# Tuning a minibinder against bacterial hypoxanthine phosphoribosyltransferase

Target, a bacterial hypoxanthine phosphoribosyltransferase: MHENIERVLIDEKSLKERIAQLGAQISKDYEGQELVVIGLLKGAAYFLTELTQHITVPVRIDFIKASSYGSGTTTTGKVDIQYDTSRNLAGKNILLVDDVIDTGLTLKAVGELLRNRNPKTLKVAAMLDKKERRLVKVLPDYAGFEIPDEFVVGFGLDYDEEYRNLPFIGILKRSVYEK

Starting minibinder, 94 residues: SRFLGLSLEIDPNDDGTATVIFFVTVETASGRRHVLRAVFPGGIPTDEEIEEKAEELIEQLEDDDEDEDDEEELRELIREAFERLREIIRRLRQ

Folding the sequences together gives this model.
């Protein structure tokens, strides 16, 4: 166990089993169709790559990097799109993938960005769901695990760009981020 | 600079009120894209509430040093977006 991890919240086996279940469900739901799966960089990269290996319909992948400044709990805000997909999304089935949904604000903003491109469908998959933190009505169409409001890292989730490569979801010790 | 998309949602609350959510996607002359957001938790906003929200967003922009290159253009876009919101609201009242 990494010394900065207080405890493992979701182990590697449980993560991979649940992601395989989500991939199978998505494959059934889109049978005979194609998907464009778009991940929110950097955090969703691990979930996206594991998930898409379990999807049996044709898949194209891409990414968007979006930043939200000064807007976490406010009723106004701006999301800056630092990297946008260049794919033509008109008429396509889009699956927007995120690592964790807490307030839902950034995810909803990126959803509007994509909806403006006239896709055939737009659905959301999230590895982790912090429903307690929600500020807007966002319900993922596919959700891995509902988790408590804890400081989690691993499987793409970071603190100061560290811990993304842990193969599990762990709770970070308070002494690491509060010094 | 231009608008790429605009949406207005009216979501019912459990207590019988509604939350109004306004999004605008803009592209500045530099090619950078931004999604502007305003949430009105007390229902259909008045003209005063719309203006107040626009000024709040402009104030956030002035406090964000990373947007300095686009600041004047974003200020103009915010004002235009909220004028469009006011027009939409006027039509809803008719």
């Amino acid at each position: 166990m990494h010394e900065n991890i207080e405890r493992v919240l979701i182990d590697e086996k449980s993560l991979k089993e649940r992601i395989a279940q989500l991939g199978a469900q998505i494959s059934k739901d889109y049978e005979g169709q194609e998907l464009v799966v778009i991940g929110l960089l950097k955090g969703a990269a691990y979930f996206l790559t594991e998930l898409t290996q379990h999807i049996t319909v044709p898949v194209r992948i891409d990414f968007i990097k979006a930043s939200s400044y000064g807007s976490g709990t406010t009723t106004t805000g701006k999301v800056d799109i630092q990297y946008d997909t260049s794919r033509n999304l008109a008429g396509k089935n889009i699956l927007l993938v995120d690592d964790v949904i807490d307030t839902g604000l950034t995810l909803k903003a990126v959803g509007e960005l994509l909806r403006n491109r006239n896709p055939k469908t737009l659905k959301v998959a999230a590895m982790l769901d912090k429903k307690e933190r929600r500020l807007v009505k966002v319900l993922p169409d596919y959700a891995g695990f509902e988790i408590p409001d804890e400081f989690v890292v691993g499987f793409g989730l970071d603190y100061d760009e560290e811990y993304r490569n842990l193969p599990f979801i762990g709770i970070l010790k308070r002494s690491v981020y509060e010094k | 600079s231009r608008f790429l998309g605009l949406s207005l949602e009216i979501d019912p609350n459990d207590d019988g009120t509604a939350t109004v959510i306004f999004f605008v996607t803009v592209e500045t002359a530099s090619g950078r894209r931004h999604v502007l957001r305003a949430v009105f938790p007390g229902g259909i906003p008045t003209d005063e509430e719309i203006e107040e929200k626009a000024e709040e967003l402009i104030e956030q922009l002035e406090d964000d040093d990373e947007d300095e290159d686009d600041e004047e253009e974003l200020r103009e876009l915010i004002r235009e977006a909220f004028e469009r919101l006011r027009e939409i609201i006027r039509r809803l009242r008719q």

The site had two main parts. The target's T75–I81 stretch offered a strand edge, which paired backbone to backbone with the binder's third strand. Beside it, a target helix presented L105, K108, A109, E112 and N116 to the binder's sheet, with a loop carrying V136 and K137 nearby.

All structures and binding outcomes here were computed, and none was measured in an experiment. Each mutant was built on the current lead, meaning the best design up to that point, and compared with it. Mutations always refer to binder positions.

## 1. V39K

Binder V39, on the third strand, paired with the backbone of target T75 and rested against that residue. With lysine there, predicted recognition of the target deteriorated sharply, and the mutation was dropped.

No reliable bound arrangement emerged, so there were no new contacts to read. A long, charged side chain may be hard to accommodate at this end of the strand pairing.

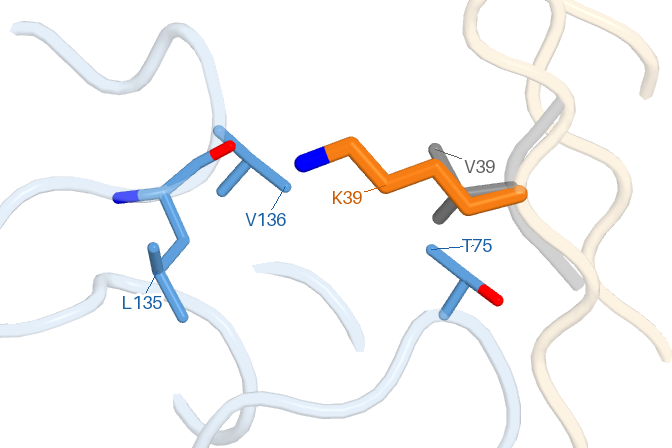
V39K laid onto the lead's pose near target T75, L135 and V136, with the old side chain gray, the new one orange and target residues blue. Each close-up shows one of several predicted models, with close polar atoms joined by dashes; the text follows the consensus of the predictions, so the two can differ.

## 2. F23M

Binder F23, on the second strand, lay across K108, A109 and E112 of the target helix. With F23M, the modelled complex seemed far more loosely bound, so phenylalanine stayed.

The binder's placement was too uncertain to interpret. Methionine is also hydrophobic, which suggests that the ring's flat, rigid shape mattered.

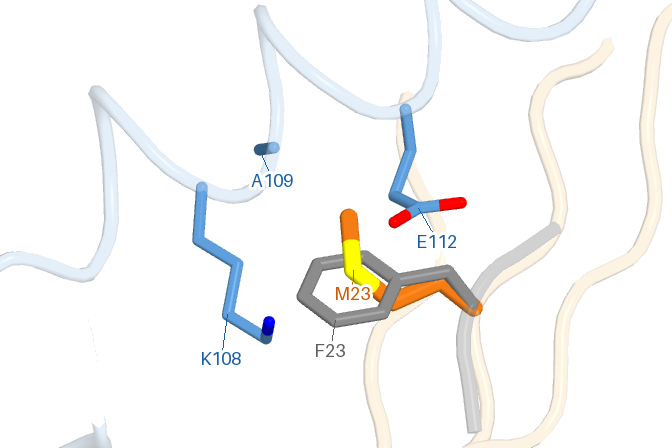
F23M overlaid on the lead's pose beside target K108, A109 and E112.

## 3. S7I

Binder S7, on the first strand, hydrogen-bonded to target E112. With S7I applied, predicted binding was reduced, and the lead was unchanged.

Isoleucine still touched E112 but could not hydrogen-bond to it, and binder T25 also lost its bond to target N116. The carboxylate probably prefers a polar partner.

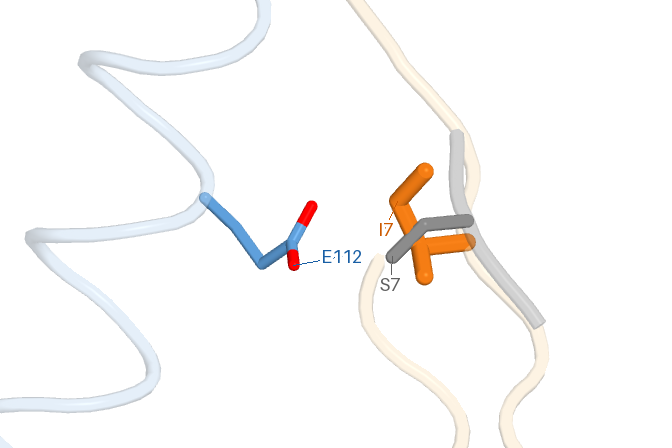
S7I next to target E112.

## 4. R37F

Binder R37, on the third strand, hydrogen-bonded to the backbone of target T74 and T76, paired with G77, and leaned on G77 and L105. Predicted affinity for R37F was greatly improved, making it the current lead.

Phenylalanine kept the G77 pairing and a backbone bond to T76 while nestling against target T76, G77, V79 and L105. Binder I21 also reached target K108, and binder V39 reached target V136. The ring likely suited the nonpolar patch between the target's strand and helix better than a charged group did.

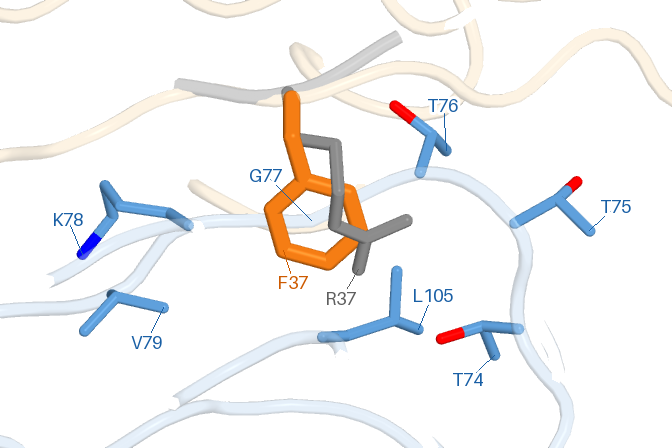
R37F among target T74–V79 and L105.

## 5. L61V

Binder L61, in the first helix, rested against target K78. The L61V variant's predicted engagement remained steady, and the lead kept leucine.

Valine still reached K78, so the extra length of leucine apparently added little.

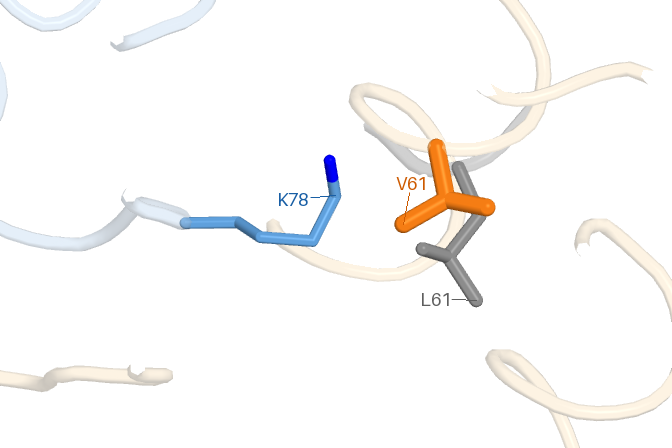
L61V beside target K78.

## 6. F23P + R33N

Binder F23 covered the target helix. R33, on the binder's third strand, paired with and lay against target I81 and formed a salt bridge with D84, though close to the positive R117. Predicted binding after both mutations was much weaker, and neither was kept.

P23 touched only target E112, while N33 touched L113 and had neither the I81 pairing nor the salt bridge. Proline also lacks the backbone NH that a sheet normally uses. Either mutation could have done the damage.

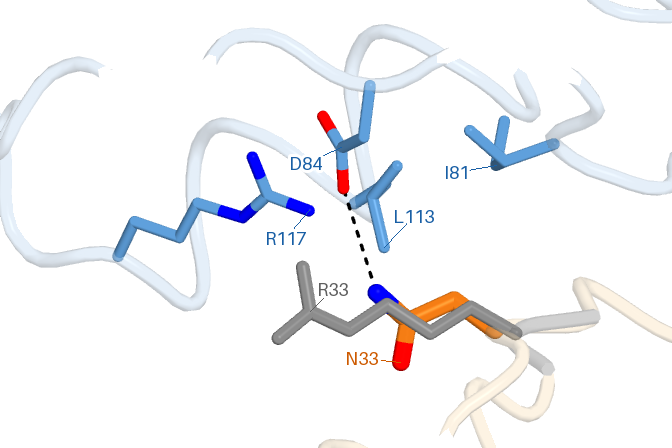
R33N with target I81, D84, L113 and R117.

## 7. H34I + V39I

On the binder's third strand, H34 touched target K78 and hydrogen-bonded to D80, while V39 paired with T75 and contacted T75 and V136. With both changed to isoleucine, predicted recognition improved, and the double mutant became the current lead.

I34 lay against target K78 and D80, and I39 kept valine's partners. New salt bridges joined binder R32 to target D80 and binder E66 to target K78, although binder D67 lost its bridge to K78. Isoleucine favors strands and may have steadied this edge, but the credit could not be divided.

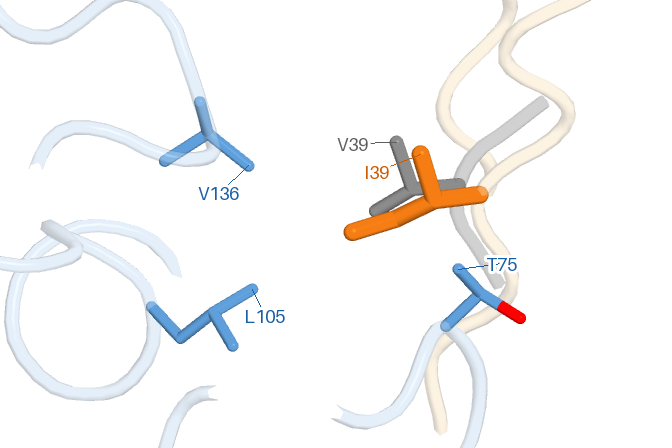
V39I near target T75, L105 and V136.

## 8. F37L + I39H

Binder F37 now contacted target T75–V79 and L105, and binder I39 sat against T75 and V136. With F37L + I39H, the modelled complex seemed about as tightly bound, and the lead stood.

Both positions kept their strand pairing. L37 touched target G77 and A109, while H39 held T75 but lost V136. Binder Q60 gained hydrogen bonds to target Y69 and T76, perhaps offsetting the lost packing. At least in combination, a smaller hydrophobe at 37 and a polar ring at 39 were tolerated.

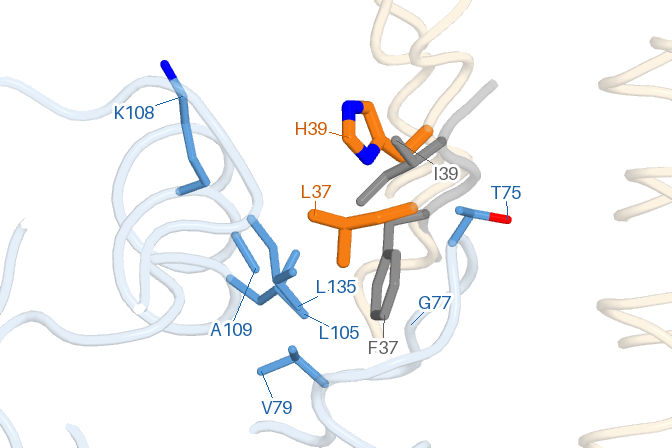
F37L + I39H with target T75, G77, V79, L105 and A109.

## 9. V35W + I39L

Binder V35, in the middle of the third strand, paired with target V79 and touched A109, while I39 contacted T75 and V136. With V35W + I39L applied, predicted binding was severely reduced, and both were discarded.

W35 spread over target V79, L105, K108 and A109, and L39 traded V136 for L135. Meanwhile, binder S7, F23 and T25 lost their respective contacts with target E112, A109 and N116. The bulky tryptophan may have wedged the sheet away from the helix, though a contribution from L39 could not be excluded.

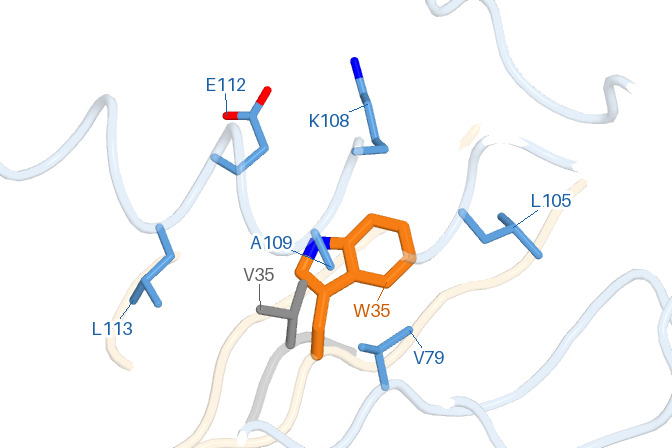
V35W among target V79, L105, K108, A109, E112 and L113.

## 10. K53Q + L57V

In the binder's first helix, K53 hydrogen-bonded to target T75 and touched T76, while L57 covered T76 and G77. Predicted affinity for the pair was compromised, so neither went forward.

Q53 bonded to T76 instead of T75, and V57 no longer reached G77. Binder F37 also lost its backbone bond to T76. Together, the shorter side chains probably supported this target segment less well.

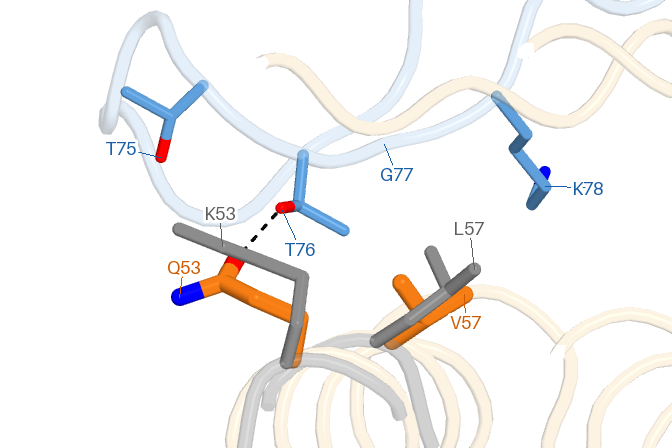
K53Q + L57V alongside target T75–K78.

## 11. E9N + I39V

Binder E9, on the first strand, formed a salt bridge with target K108 but sat near the similarly charged E112. Binder I39 contacted target T75 and V136. This variant's computed engagement stayed about level, and the lead was retained.

N9 simply touched K108, and V39 kept T75 without V136. Losing an attraction and a repulsion together may have roughly cancelled out at position 9. The result also hinted that isoleucine at 39 was not essential.

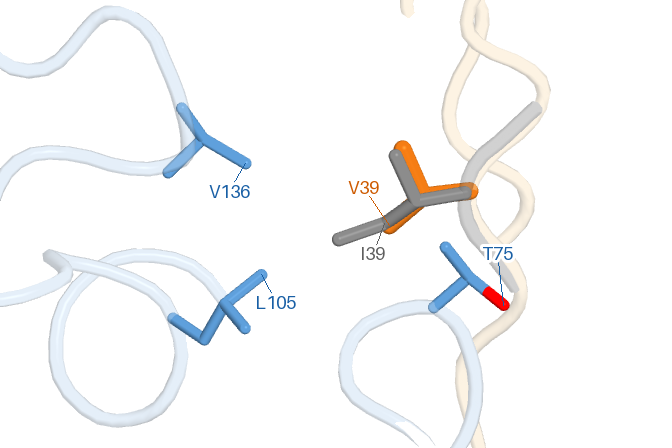
I39V near target T75, L105 and V136.

## 12. R32A + E66I

Binder R32, on the third strand, formed a salt bridge with target D80 while lying near K78, and E66, in a binder loop, bridged to K78. Predicted binding after R32A + E66I was weaker, and both charges were kept.

A32 made no lasting contact, and I66 only grazed K78. Losing the salt bridges was the likely cost, although their separate values remained unknown.

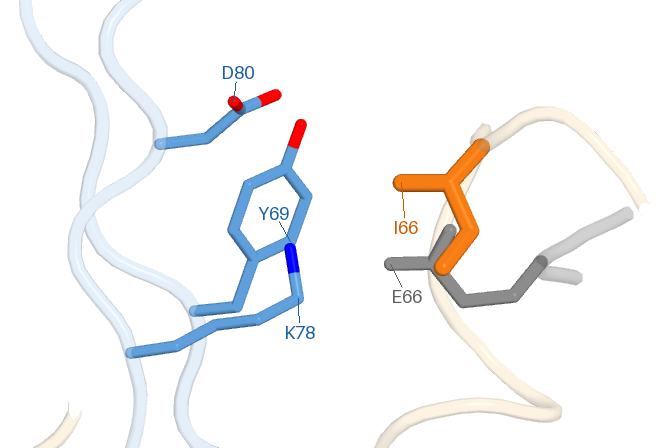
E66I with target Y69, K78 and D80.

## 13. K53L

Binder K53 hydrogen-bonded to target T75 and lay against T76. With leucine as the only change, predicted recognition deteriorated, so lysine stayed.

L53 still touched T76, but the hydrogen bond disappeared, as did binder F37's contact with T75. Q53 had lacked that bond too, suggesting that this position benefits from a donor able to reach T75.

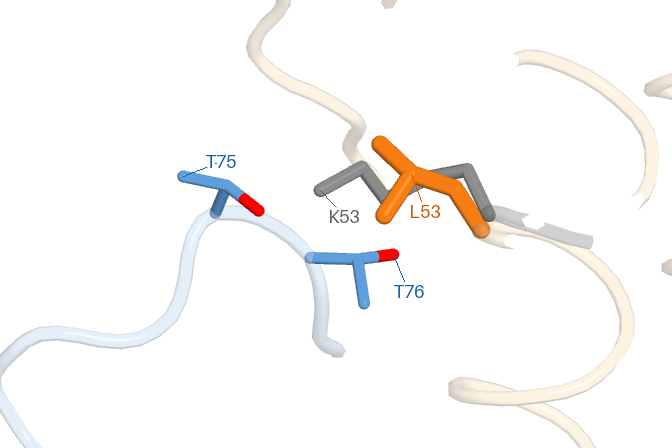
K53L beside target T75 and T76.

## 14. F23T

Binder F23 still spanned target K108, A109 and E112. With F23T, the modelled complex seemed more loosely bound, and the mutation was set aside.

Threonine reached only E112, and binder F37 lost its T75 contact and its backbone bond to T76. Together with the methionine result, this pointed to a need for a broad, rigid side chain against the helix.

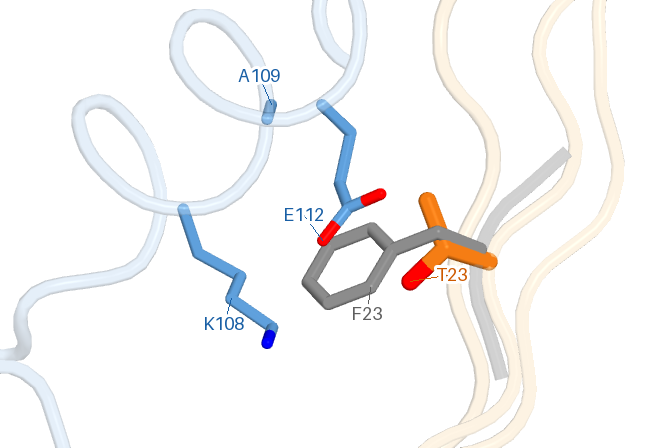
F23T facing target K108, A109 and E112.

## 15. S7R + R33K

Binder S7 hydrogen-bonded to target E112, and binder R33 paired with I81 and formed a salt bridge with D84. With S7R + R33K applied, predicted binding was enhanced, giving a new current lead.

R7 lay against E112 and formed a salt bridge with it, despite the nearby target R115. K33 reproduced arginine's contacts, while binder F23 and F37 shed some of theirs. The new charge pair was the more obvious explanation, but neither mutation was tested alone.

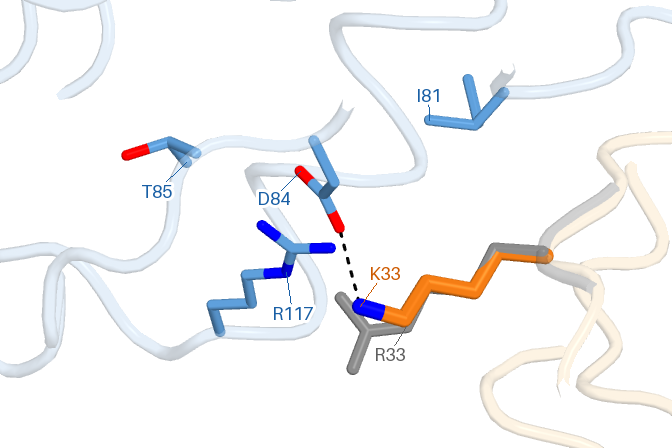
R33K with target I81, D84, T85 and R117.

## 16. L4E + D64E

Binder L4, on the first strand, only brushed target N116. D64, in a binder loop, touched target Y69 and formed a salt bridge with K78. Predicted affinity for L4E + D64E was compromised, and the lead was kept.

Both glutamates had the same partners as the residues they replaced. Binder L36 lost target K78, but F23 and F37 regained contacts, so the interface did not clearly explain the decline.

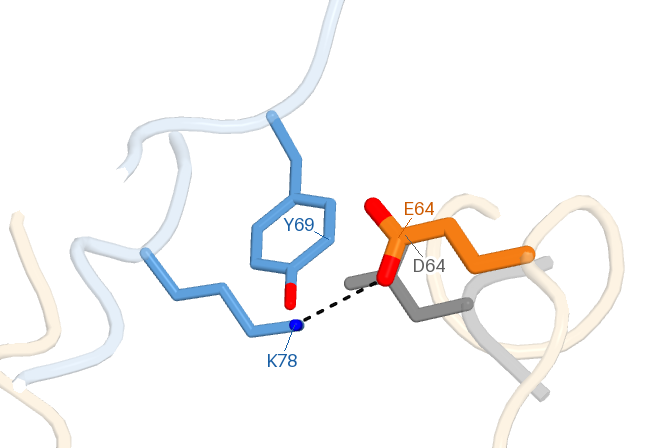
D64E near target Y69 and K78.

## The final design and what this target wants

The best design overall was mutant 15, carrying S7R + R33K + H34I + R37F + V39I. It was predicted to bind far better than the starting design, with a confidently modelled interface.

Final sequence: SRFLGLRLEIDPNDDGTATVIFFVTVETASGRKIVLFAIFPGGIPTDEEIEEKAEELIEQLEDDDEDEDDEEELRELIREAFERLREIIRRLRQ

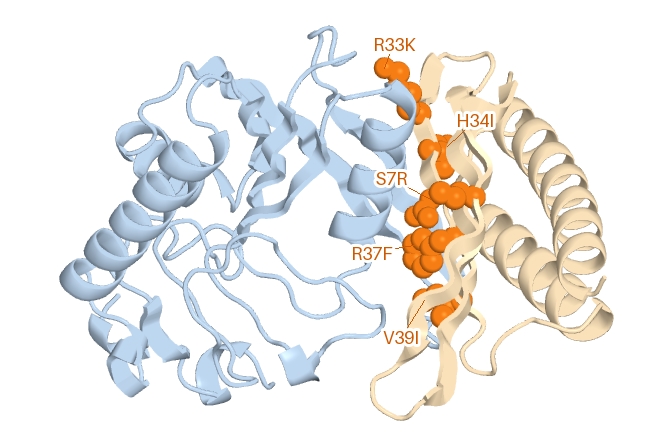
The final complex, with the target pale blue, the binder pale orange and side chains that differ from the start as orange spheres.

The predictions favored a binder strand paired along target T75–I81 through positions 33, 35, 37 and 39. The clearest gain came from a hydrophobic residue at 37, facing target G77 and L105. Isoleucines at 34 and 39 helped as a pair, although 39 also accepted valine or histidine alongside other changes. Against the target helix, phenylalanine at 23 beat every replacement tried.

Around this core, the predictions favored matched polar partners: arginine at 7 for target E112, a positive residue at 33 for D84, and lysine at 53 for T75. Binder R32 and E66 were worth keeping together for target D80 and K78.

The predictions argued against lysine at 39 and against nonpolar replacements at 7 or 53. Tryptophan at 35, proline at 23 and asparagine at 33 also looked risky, though each was seen only in a double mutant.